# Nanobody design against the tail fiber assembly protein of *Citrobacter freundii* complex

The binding site on this target poses a mixed chemical problem. Phe5, Phe14, Leu16 and Met45 form a greasy surface, while Asp19 and Arg23 sit close by with opposite charges. A binder has to cover the first without neglecting the second. The binder here is a nanobody, numbered sequentially along its chain. Structures and binding outcomes alike are computed with a model, not measured.

Target: MDSQFYWSPSLGGFLLASDKQIRLESSTWPADAVEINDAVAATFMSKPAVGQVLGNVNGEPAWVDAYQAGLPRDIDRQNRINTATQYIDSMQWRDKALTGRLGENDLKKYGQWIDYIDELKALDIAEPVTWPYMPE

Starting nanobody: EVQLVESGGGLVQPGGSLRLSCAASGFTFSGYWMSWVRQAPGKGLEWVSYISSNGGTTNYADSVKGRFTISRDNSKNTLYLQMNSLRAEDTASYYCARNKKDALAYSVWGQGTLVTVSS

Here is the predicted structure of the unmutated complex.
């Protein structure tokens, strides 16, 4: 009848009850861990629906909108890349450059936006990052 | 661009063995804990096993303990699940998932590979 899982609001995830003793010995058991019903754990360890992520609401696991929960870094990076790509496309800079119709000022701006995308792709998002500023 | 791709599923008789693989790309695989989870037809998701980033710590659900072995090869960016002594109740779609630090919460999911254990 013992619960198999604990929930930790600070970790934003679940822990095994069977790991509790060894984690206490190594000081890696979070102080805020609480027992959680196995069915609730199974629900919130499942793959989220599109646009949702696992969050913490009033100390309990919950599905929250990705816009309001802060995105995982790889999704955040991809959104920033997509925004930049859509902006470049809307300005038609590629086609204008290929046809010799892009002026010197706009060519410089196009280069800055490409550099921004390259910088985003080069970030090591396994660690906390400082996001580069979007060009004007 | 971040991807997990499972393979190795199939039809197997009770008592048989399968080895699942999960190829990771687009992130630093060796920096993350990984899990296998499964979903039987018409049932909720069940956590199966986890492995720490360097492979030094593992744990298993009671239902698979002694029969399944999780492993990883960080040089090949690949996670494995060796499944022995398979039973009908092991029939499920098996997913590899990237843990959020050392917690059972997942930031990246594979598409799954189906294992059917049937006479």
């Amino acid at each position: 009848m013992d619960s198999q899982f604990y929930w930790s609001p600070s970790l934003g995830g679940f822990l095994l009850a069977s790991d509790k003793q060894i984690r206490l010995e190594s000081s890696t058991w979070p102080a805020d861990a609480v027992e959680i019903n196995d069915a609730v754990a199974a629900t919130f360890m499942s793959k989220p629906a599109v646009g949702q992520v696992l969050g913490n609401v009033n100390g309990e696991p919950a599905w929250v909108d990705a816009y309001q929960a802060g995105l995982p870094r790889d999704i955040d990076r991809q959104n920033r890349i997509n925004t930049a790509t859509q902006y470049i496309d809307s300005m038609q800079w590629r086609d204008k450059a290929l046809t010799g119709r892009l002026g010197e000022n706009d060519l410089k701006k196009y280069g800055q936006w490409i550099d921004y995308i390259d910088e985003l792709k080069a970030l090591d998002i396994a660690e906390p990052v400082t996001w580069p500023y979007m060009p004007e | 661009e971040v991807q997990l791709v499972e393979s190795g599923g199939g039809l197997v008789q009770p008592g048989g063995s399968l080895r699942l693989s999960c190829a990771a790309s687009g992130f630093t695989f060796s920096g993350y804990w990984m899990s296998w989870v499964r979903q039987a037809p018409g049932k909720g998701l069940e956590w199966v096993s986890y492995i720490s980033s360097n492979g030094g710590t593992t744990n298993y659900a009671d239902s698979v303990k002694g029969r399944f072995t999780i492993s990883r090869d960080n040089s090949k960016n690949t996670l494995y699940l060796q499944m022995n002594s398979l039973r009908a109740e092991d029939t499920a779609s098996y997913y590899c998932a990237r843990n959020k630090k050392d917690a059972l919460a997942y930031s990246v999911w594979g598409q799954g590979t189906l294992v059917t254990v049937s006479s």

In the starting model, the binder's CDR3 residue Leu104 packs against all four greasy residues and pairs backbone to backbone with Phe14. Asp102 forms a salt bridge with Arg23, and Ala103 packs on Leu11 and Gly13. From CDR2, Tyr50 and Asn59 both reach Leu16 and Asp19. Framework residues Leu45, Trp47 and Trp109 cover the area around Met45. This is the first baseline, and each design below is compared with the baseline of its moment.

## Tyrosine 32 to serine

Tyr32, in CDR1, makes only slight contact with the target's Ala126. Probably, tyrosine 32 to serine leaves the binder binding the target more tightly, by a plain margin in the prediction, and it joins the baseline. Ser32 has no lasting target contact, so the contacts do not explain the gain.

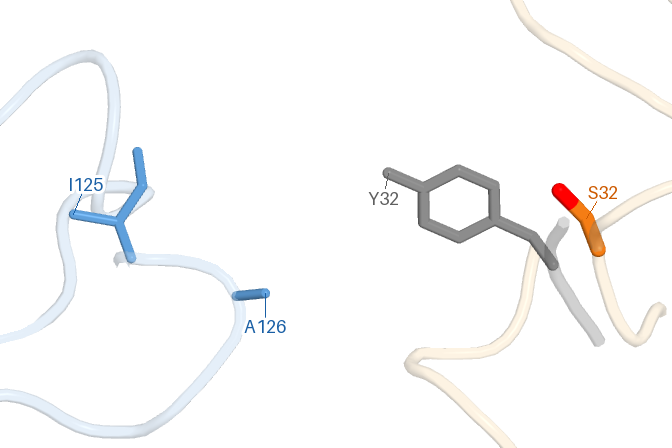
Tyrosine 32 to serine, old side chain gray and new one orange, near the target's Ile125 and Ala126 in blue. The close-ups each come from a single predicted structure, whose polar contacts are dashed; the text follows the consensus of the predictions, so the two can differ.

## Tryptophan 33 to aspartate, with asparagine 59 to arginine

Trp33 in CDR1 lightly touches the target's Arg23. Asn59 in CDR2 packs on Leu16 and hydrogen-bonds to Ser18 and Asp19. Introducing both mutations into the binder greatly decreases its predicted affinity for the target, and the baseline stays. The model finds no reliable placement for either new side chain. Arginine is much bulkier than asparagine and may not fit the same space, but the two changes cannot be judged separately.

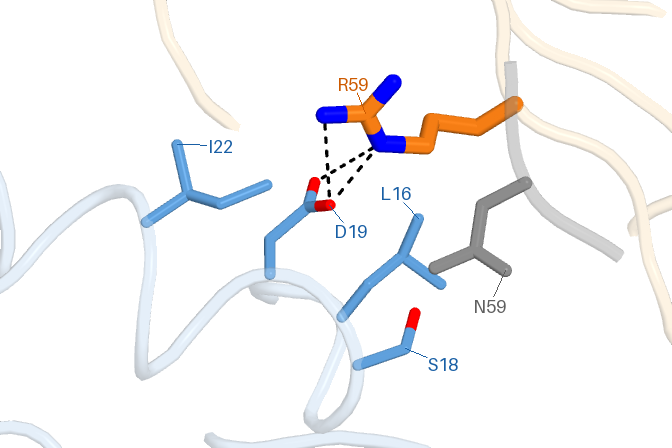
Asparagine 59 to arginine, with the target's Leu16, Ser18, Asp19 and Ile22.

## Alanine 105 to proline

Ala105, in CDR3, lies lightly against the target's Gly12, Gly13 and Leu54. Given alanine 105 to proline, the model would expect binding that is severely diminished, and the baseline is kept. Pro105 has no dependable modelled position. Proline stiffens the backbone, which may disturb the loop that carries Leu104.

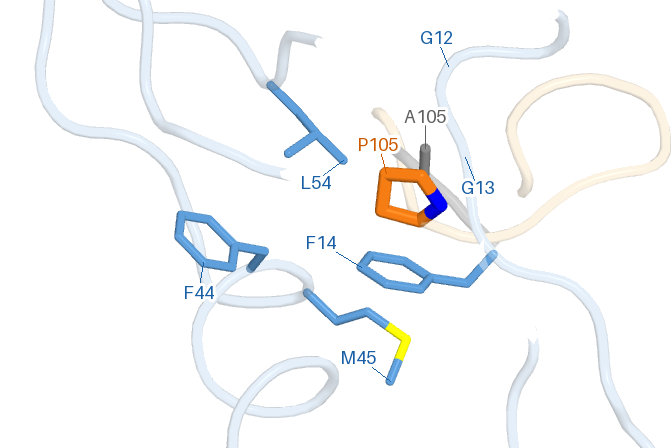
Alanine 105 to proline, with the target's Gly12, Gly13, Phe14, Phe44, Met45 and Leu54.

## Glycine 31 to serine

Gly31, in CDR1, has no lasting contact with the target. Mutant: glycine 31 to serine; predicted classification: affinity-neutral. The mutation is not carried forward. Ser31 makes no lasting contact either, which fits a position that seems to lie outside the interface.

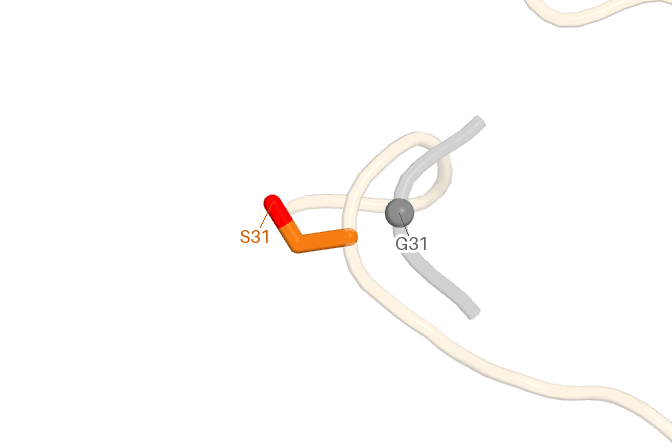
Glycine 31 to serine, with no target residue close enough to be drawn.

## Tyrosine 50 to isoleucine

Tyr50, in CDR2, packs on the target's Leu16 and Asp19 and hydrogen-bonds to Asp19. If tyrosine 50 to isoleucine is engineered into this binder, the target is predicted to find it a far looser partner, so the baseline does not change. The model gives Ile50 no trustworthy pose. Isoleucine is greasy enough for Leu16, but its side chain cannot hydrogen-bond to Asp19, a likely part of the loss.

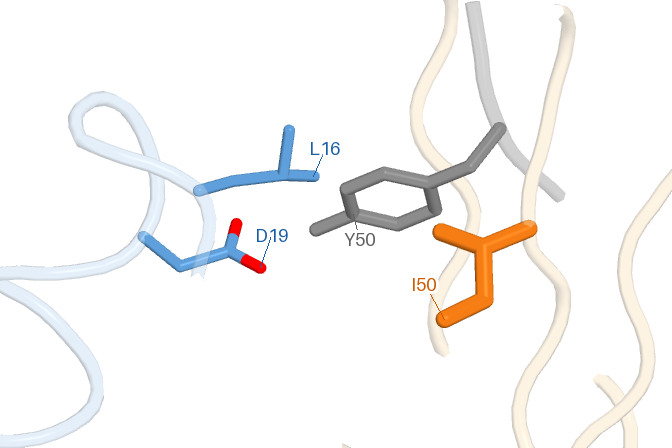
Tyrosine 50 to isoleucine, with the target's Leu16 and Asp19.

## Leucine 104 to valine

Leu104 holds its central place, packed on the target's Phe5, Phe14, Leu16 and Met45. The binder bearing leucine 104 to valine is predicted to engage the target much less tightly than the baseline does, and it is dropped. Val104 cannot be placed with confidence. Valine is greasy too, but shorter, so it probably fills the space less well.

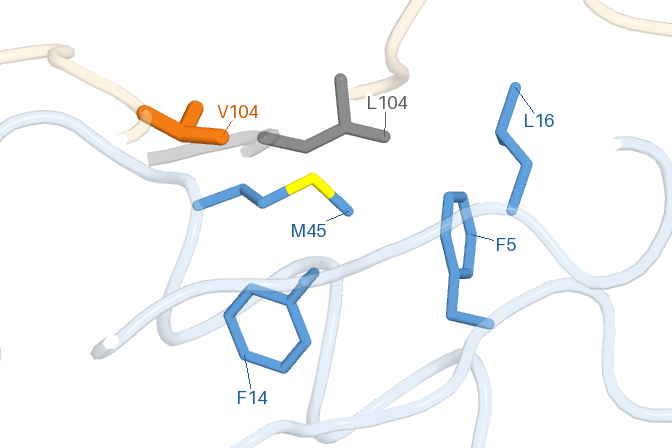
Leucine 104 to valine, laid onto the earlier design's pose, with the target's Phe5, Phe14, Leu16 and Met45.

## Serine 53 to asparagine, with lysine 100 to arginine

Ser53, in CDR2, has no lasting target contact, while Lys100, in CDR3, just grazes Gly12. Probably, this pair of mutations leaves the binder binding the target more tightly, again a plain predicted gain, and both enter the baseline. The side chain of Arg100 now hydrogen-bonds to the backbone of Gly12 and Leu54, whereas Asn53 still touches nothing lasting. Arginine offers more hydrogen-bonding groups than lysine, so it is the likelier source, though neither mutation is tested alone.

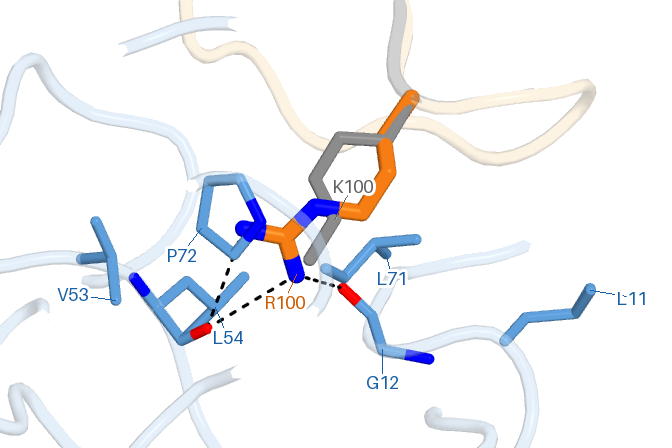
Lysine 100 to arginine, the old binder laid onto the new pose, with the target's Leu11, Gly12, Val53, Leu54, Leu71 and Pro72.

## Alanine 105 to threonine

Ala105 still rests lightly near Gly12, Gly13 and Leu54. Introducing alanine 105 to threonine into the binder decreases its predicted affinity for the target, clearly though not drastically, and the baseline stands. Thr105 does pack on Leu54, but the binder shifts and Arg100 loses its hydrogen bonds to Gly12 and Leu54. The extra bulk of threonine is a plausible cause.

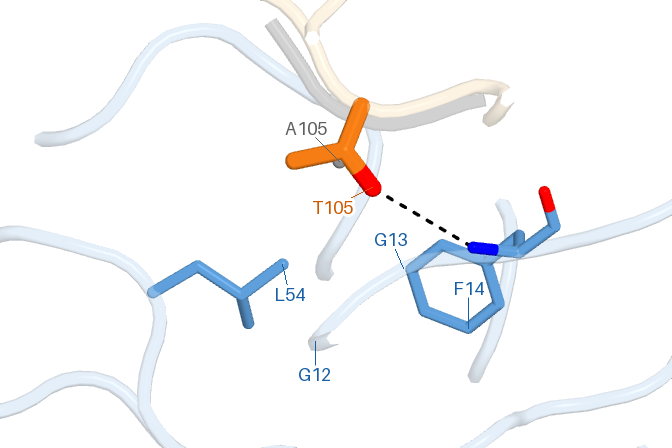
Alanine 105 to threonine, with the target's Gly12, Gly13, Phe14 and Leu54.

## Arginine 98 to leucine

Arg98, in CDR3, has no lasting target contact in this baseline. Given arginine 98 to leucine, the model would expect binding that is essentially unaltered, and the mutation is not kept. Leu98 makes no lasting contact. Elsewhere, the backbone of Ser107 gains a hydrogen bond to the target's Asn79 and Gln111 packs on Gln86, with no visible benefit to the prediction.

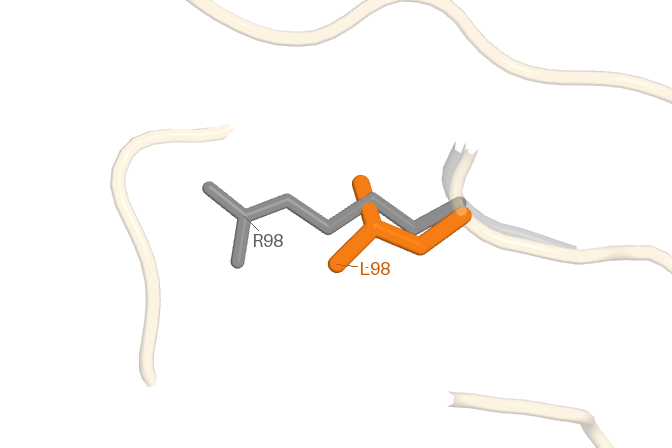
Arginine 98 to leucine, the old binder laid onto the new pose, with no target residue close enough to be drawn.

## Lysine 101 to serine, with leucine 104 to tryptophan

Lys101, in CDR3, has no lasting target contact; Leu104 keeps its greasy contacts and its backbone pairing with Phe14. Mutant: lysine 101 to serine with leucine 104 to tryptophan; predicted classification: strongly affinity-reducing. The baseline remains. Neither new residue gets a reliable position. Tryptophan is greasy but much larger than leucine, so crowding is a reasonable suspicion, although the design does not separate the two changes.

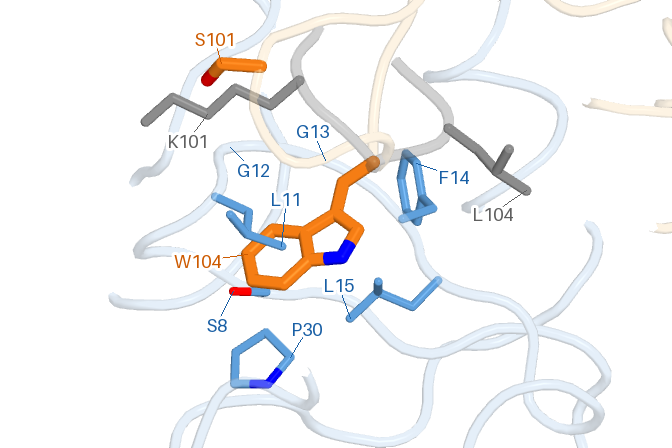
Leucine 104 to tryptophan and lysine 101 to serine, laid onto the earlier design's pose, with the target's Ser8, Leu11, Gly12, Gly13, Phe14, Leu15 and Pro30.

## Arginine 100 to proline, with leucine 104 to phenylalanine

Arg100 hydrogen-bonds to the backbone of Gly12 and Leu54, and Leu104 packs on the greasy cluster. If both mutations are engineered into this binder, the target is predicted to find it a far looser partner, and the baseline holds. Pro100 and Phe104 are both left without a confident placement. Proline cannot replace arginine's side-chain hydrogen bonds, but the share due to Phe104 is unknown.

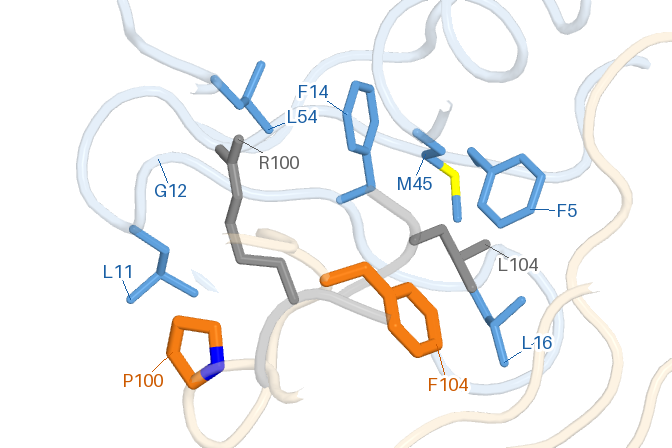
Leucine 104 to phenylalanine and arginine 100 to proline, with the target's Phe5, Leu11, Gly12, Phe14, Leu16, Met45 and Leu54.

## Serine 32 to tyrosine

This mutation restores the original CDR1 residue, now alongside Asn53 and Arg100. Ser32 has no lasting target contact. The binder bearing serine 32 to tyrosine is predicted to engage the target more tightly than the baseline does, by a plain margin, and becomes the new baseline. Tyr32 itself makes no lasting contact. Instead, Arg98 gains a salt bridge with Asp124, while Arg100 gains one with Glu127 and packs on Pro128. These opposite-charge pairings may explain the gain, though how Tyr32 favors them is unclear.

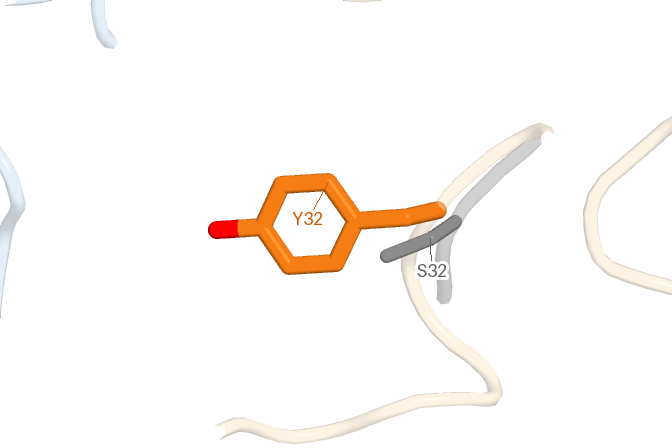
Serine 32 to tyrosine, with no target residue close enough to be drawn.

## Arginine 100 to tyrosine, with serine 107 to aspartate

Arg100 now has its two backbone hydrogen bonds, the Glu127 salt bridge and the Pro128 contact. Ser107, also in CDR3, packs on and hydrogen-bonds to Glu127. Probably, this pair leaves the binder binding the target much less tightly, and the baseline is retained. The binder shifts: Tyr100 only brushes Leu11, the backbone of Asp107 bonds to Asn79, and Arg98 loses Asp124. Removing a positive charge and adding a negative one near Glu127 probably hurts, with the shares unresolved.

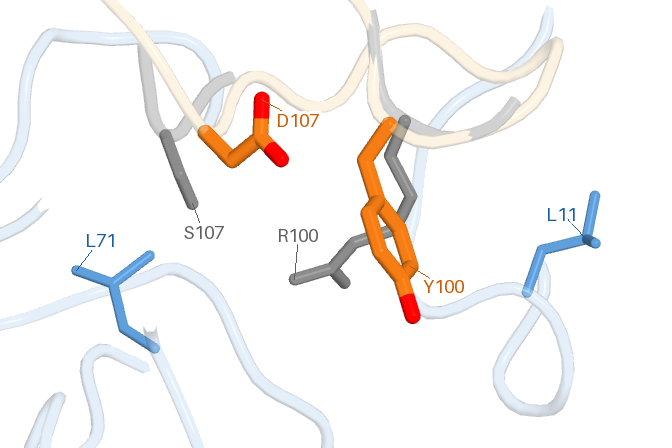
Arginine 100 to tyrosine and serine 107 to aspartate, the old binder laid onto the new pose, with the target's Leu11 and Leu71.

## Tyrosine 106 to phenylalanine

Tyr106, in CDR3, packs on the target's Met45. Introducing tyrosine 106 to phenylalanine into the binder leaves its predicted affinity for the target about unchanged, and the baseline is not updated. Phe106 packs on Met45 just as before. The aromatic ring is kept, and the lost hydroxyl had no recorded target contact.

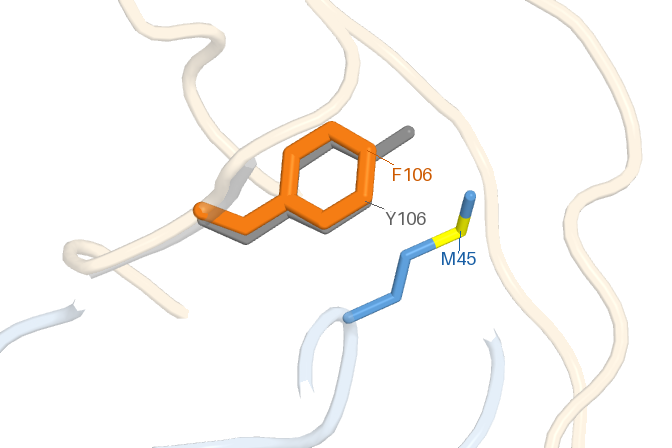
Tyrosine 106 to phenylalanine, with the target's Met45.

## Leucine 104 to isoleucine

Leu104 is still packed on Phe5, Phe14, Leu16 and Met45. Given leucine 104 to isoleucine, the model would expect binding that is severely diminished, and the baseline stays. Ile104 keeps the backbone pairing with Phe14 and most of the packing, but loses Phe5. Asn59 also loses Leu16, and Arg100 trades its bonds to Gly12 and Leu54 for one to the backbone of Leu11. Isoleucine has leucine's size but branches differently, so shape probably matters here.

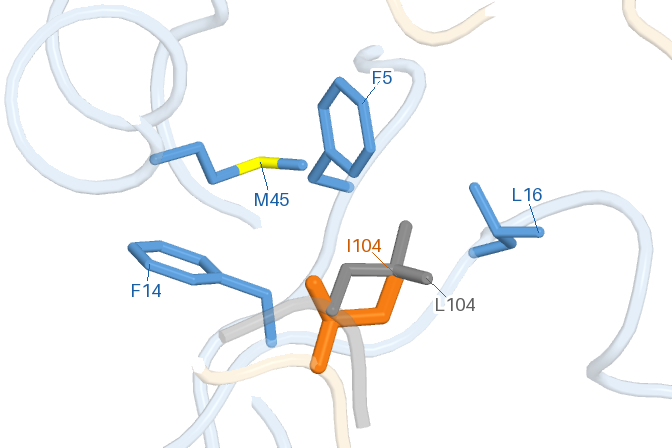
Leucine 104 to isoleucine, with the target's Phe5, Phe14, Leu16 and Met45.

## Arginine 100 to tryptophan, with leucine 104 to aspartate

Arg100 and Leu104 hold the contacts already described for the baseline. Mutant: arginine 100 to tryptophan with leucine 104 to aspartate; predicted classification: strongly affinity-reducing. The design is discarded, with neither new side chain confidently placed. Tryptophan lacks arginine's positive charge, and aspartate puts a negative charge against a greasy surface; either could contribute.

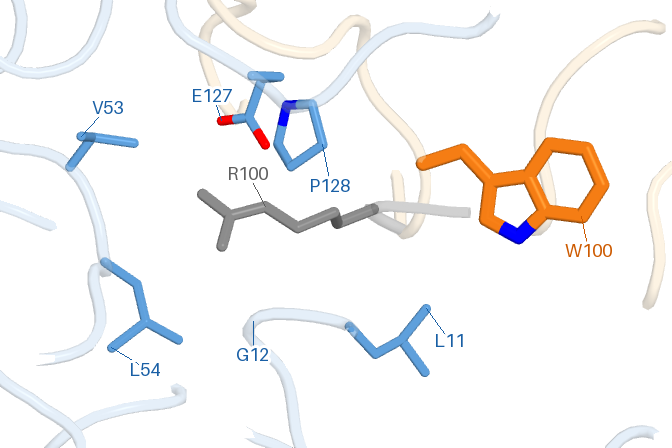
Arginine 100 to tryptophan, laid onto the earlier design's pose, with the target's Leu11, Gly12, Val53, Leu54, Glu127 and Pro128.

## The best design

The best design is the baseline set by serine 32 to tyrosine. With Tyr32 restored, it differs from the starting nanobody only by Asn53 and Arg100, and its predicted binding is far better.

Final nanobody: EVQLVESGGGLVQPGGSLRLSCAASGFTFSGYWMSWVRQAPGKGLEWVSYISNNGGTTNYADSVKGRFTISRDNSKNTLYLQMNSLRAEDTASYYCARNRKDALAYSVWGQGTLVTVSS

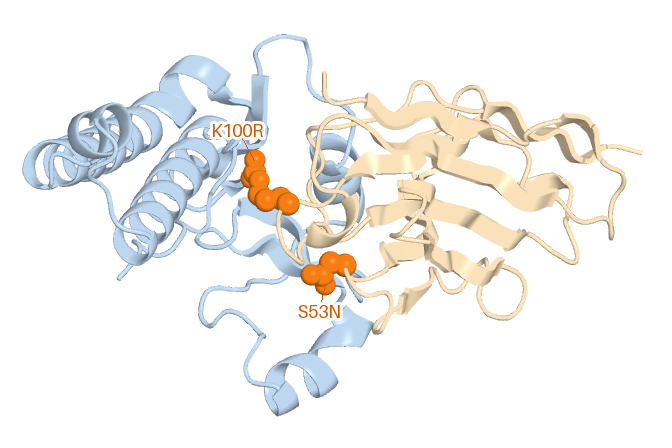
The whole final complex, target pale blue and binder pale orange, with the side chains that differ from the start as orange spheres.

## What this target wants from a binder

The predictions favor leucine at position 104, against the target's Phe5, Phe14, Leu16 and Met45. Valine and isoleucine each fail there alone, so greasiness is not enough; tryptophan, phenylalanine and aspartate also fare badly, but always with a second mutation. At position 50, they favor a side chain that both packs on Leu16 and hydrogen-bonds to Asp19, as tyrosine does.

Position 100 appears to want arginine, which reaches the backbone of Gly12 and Leu54 and the acidic Glu127. Every test there came with another mutation, so this rests partly on the contacts. Position 105 favors small alanine over threonine or proline. Asn59 is best left alone, though its only test was a paired one.

Position 106 needs an aromatic ring more than a hydroxyl, and position 31 tolerates serine. Arg98 looked replaceable before it paired with Asp124, and has not been retested since. Position 32 is a caution: serine was favored first and tyrosine later, so a residue's value can depend on its surroundings.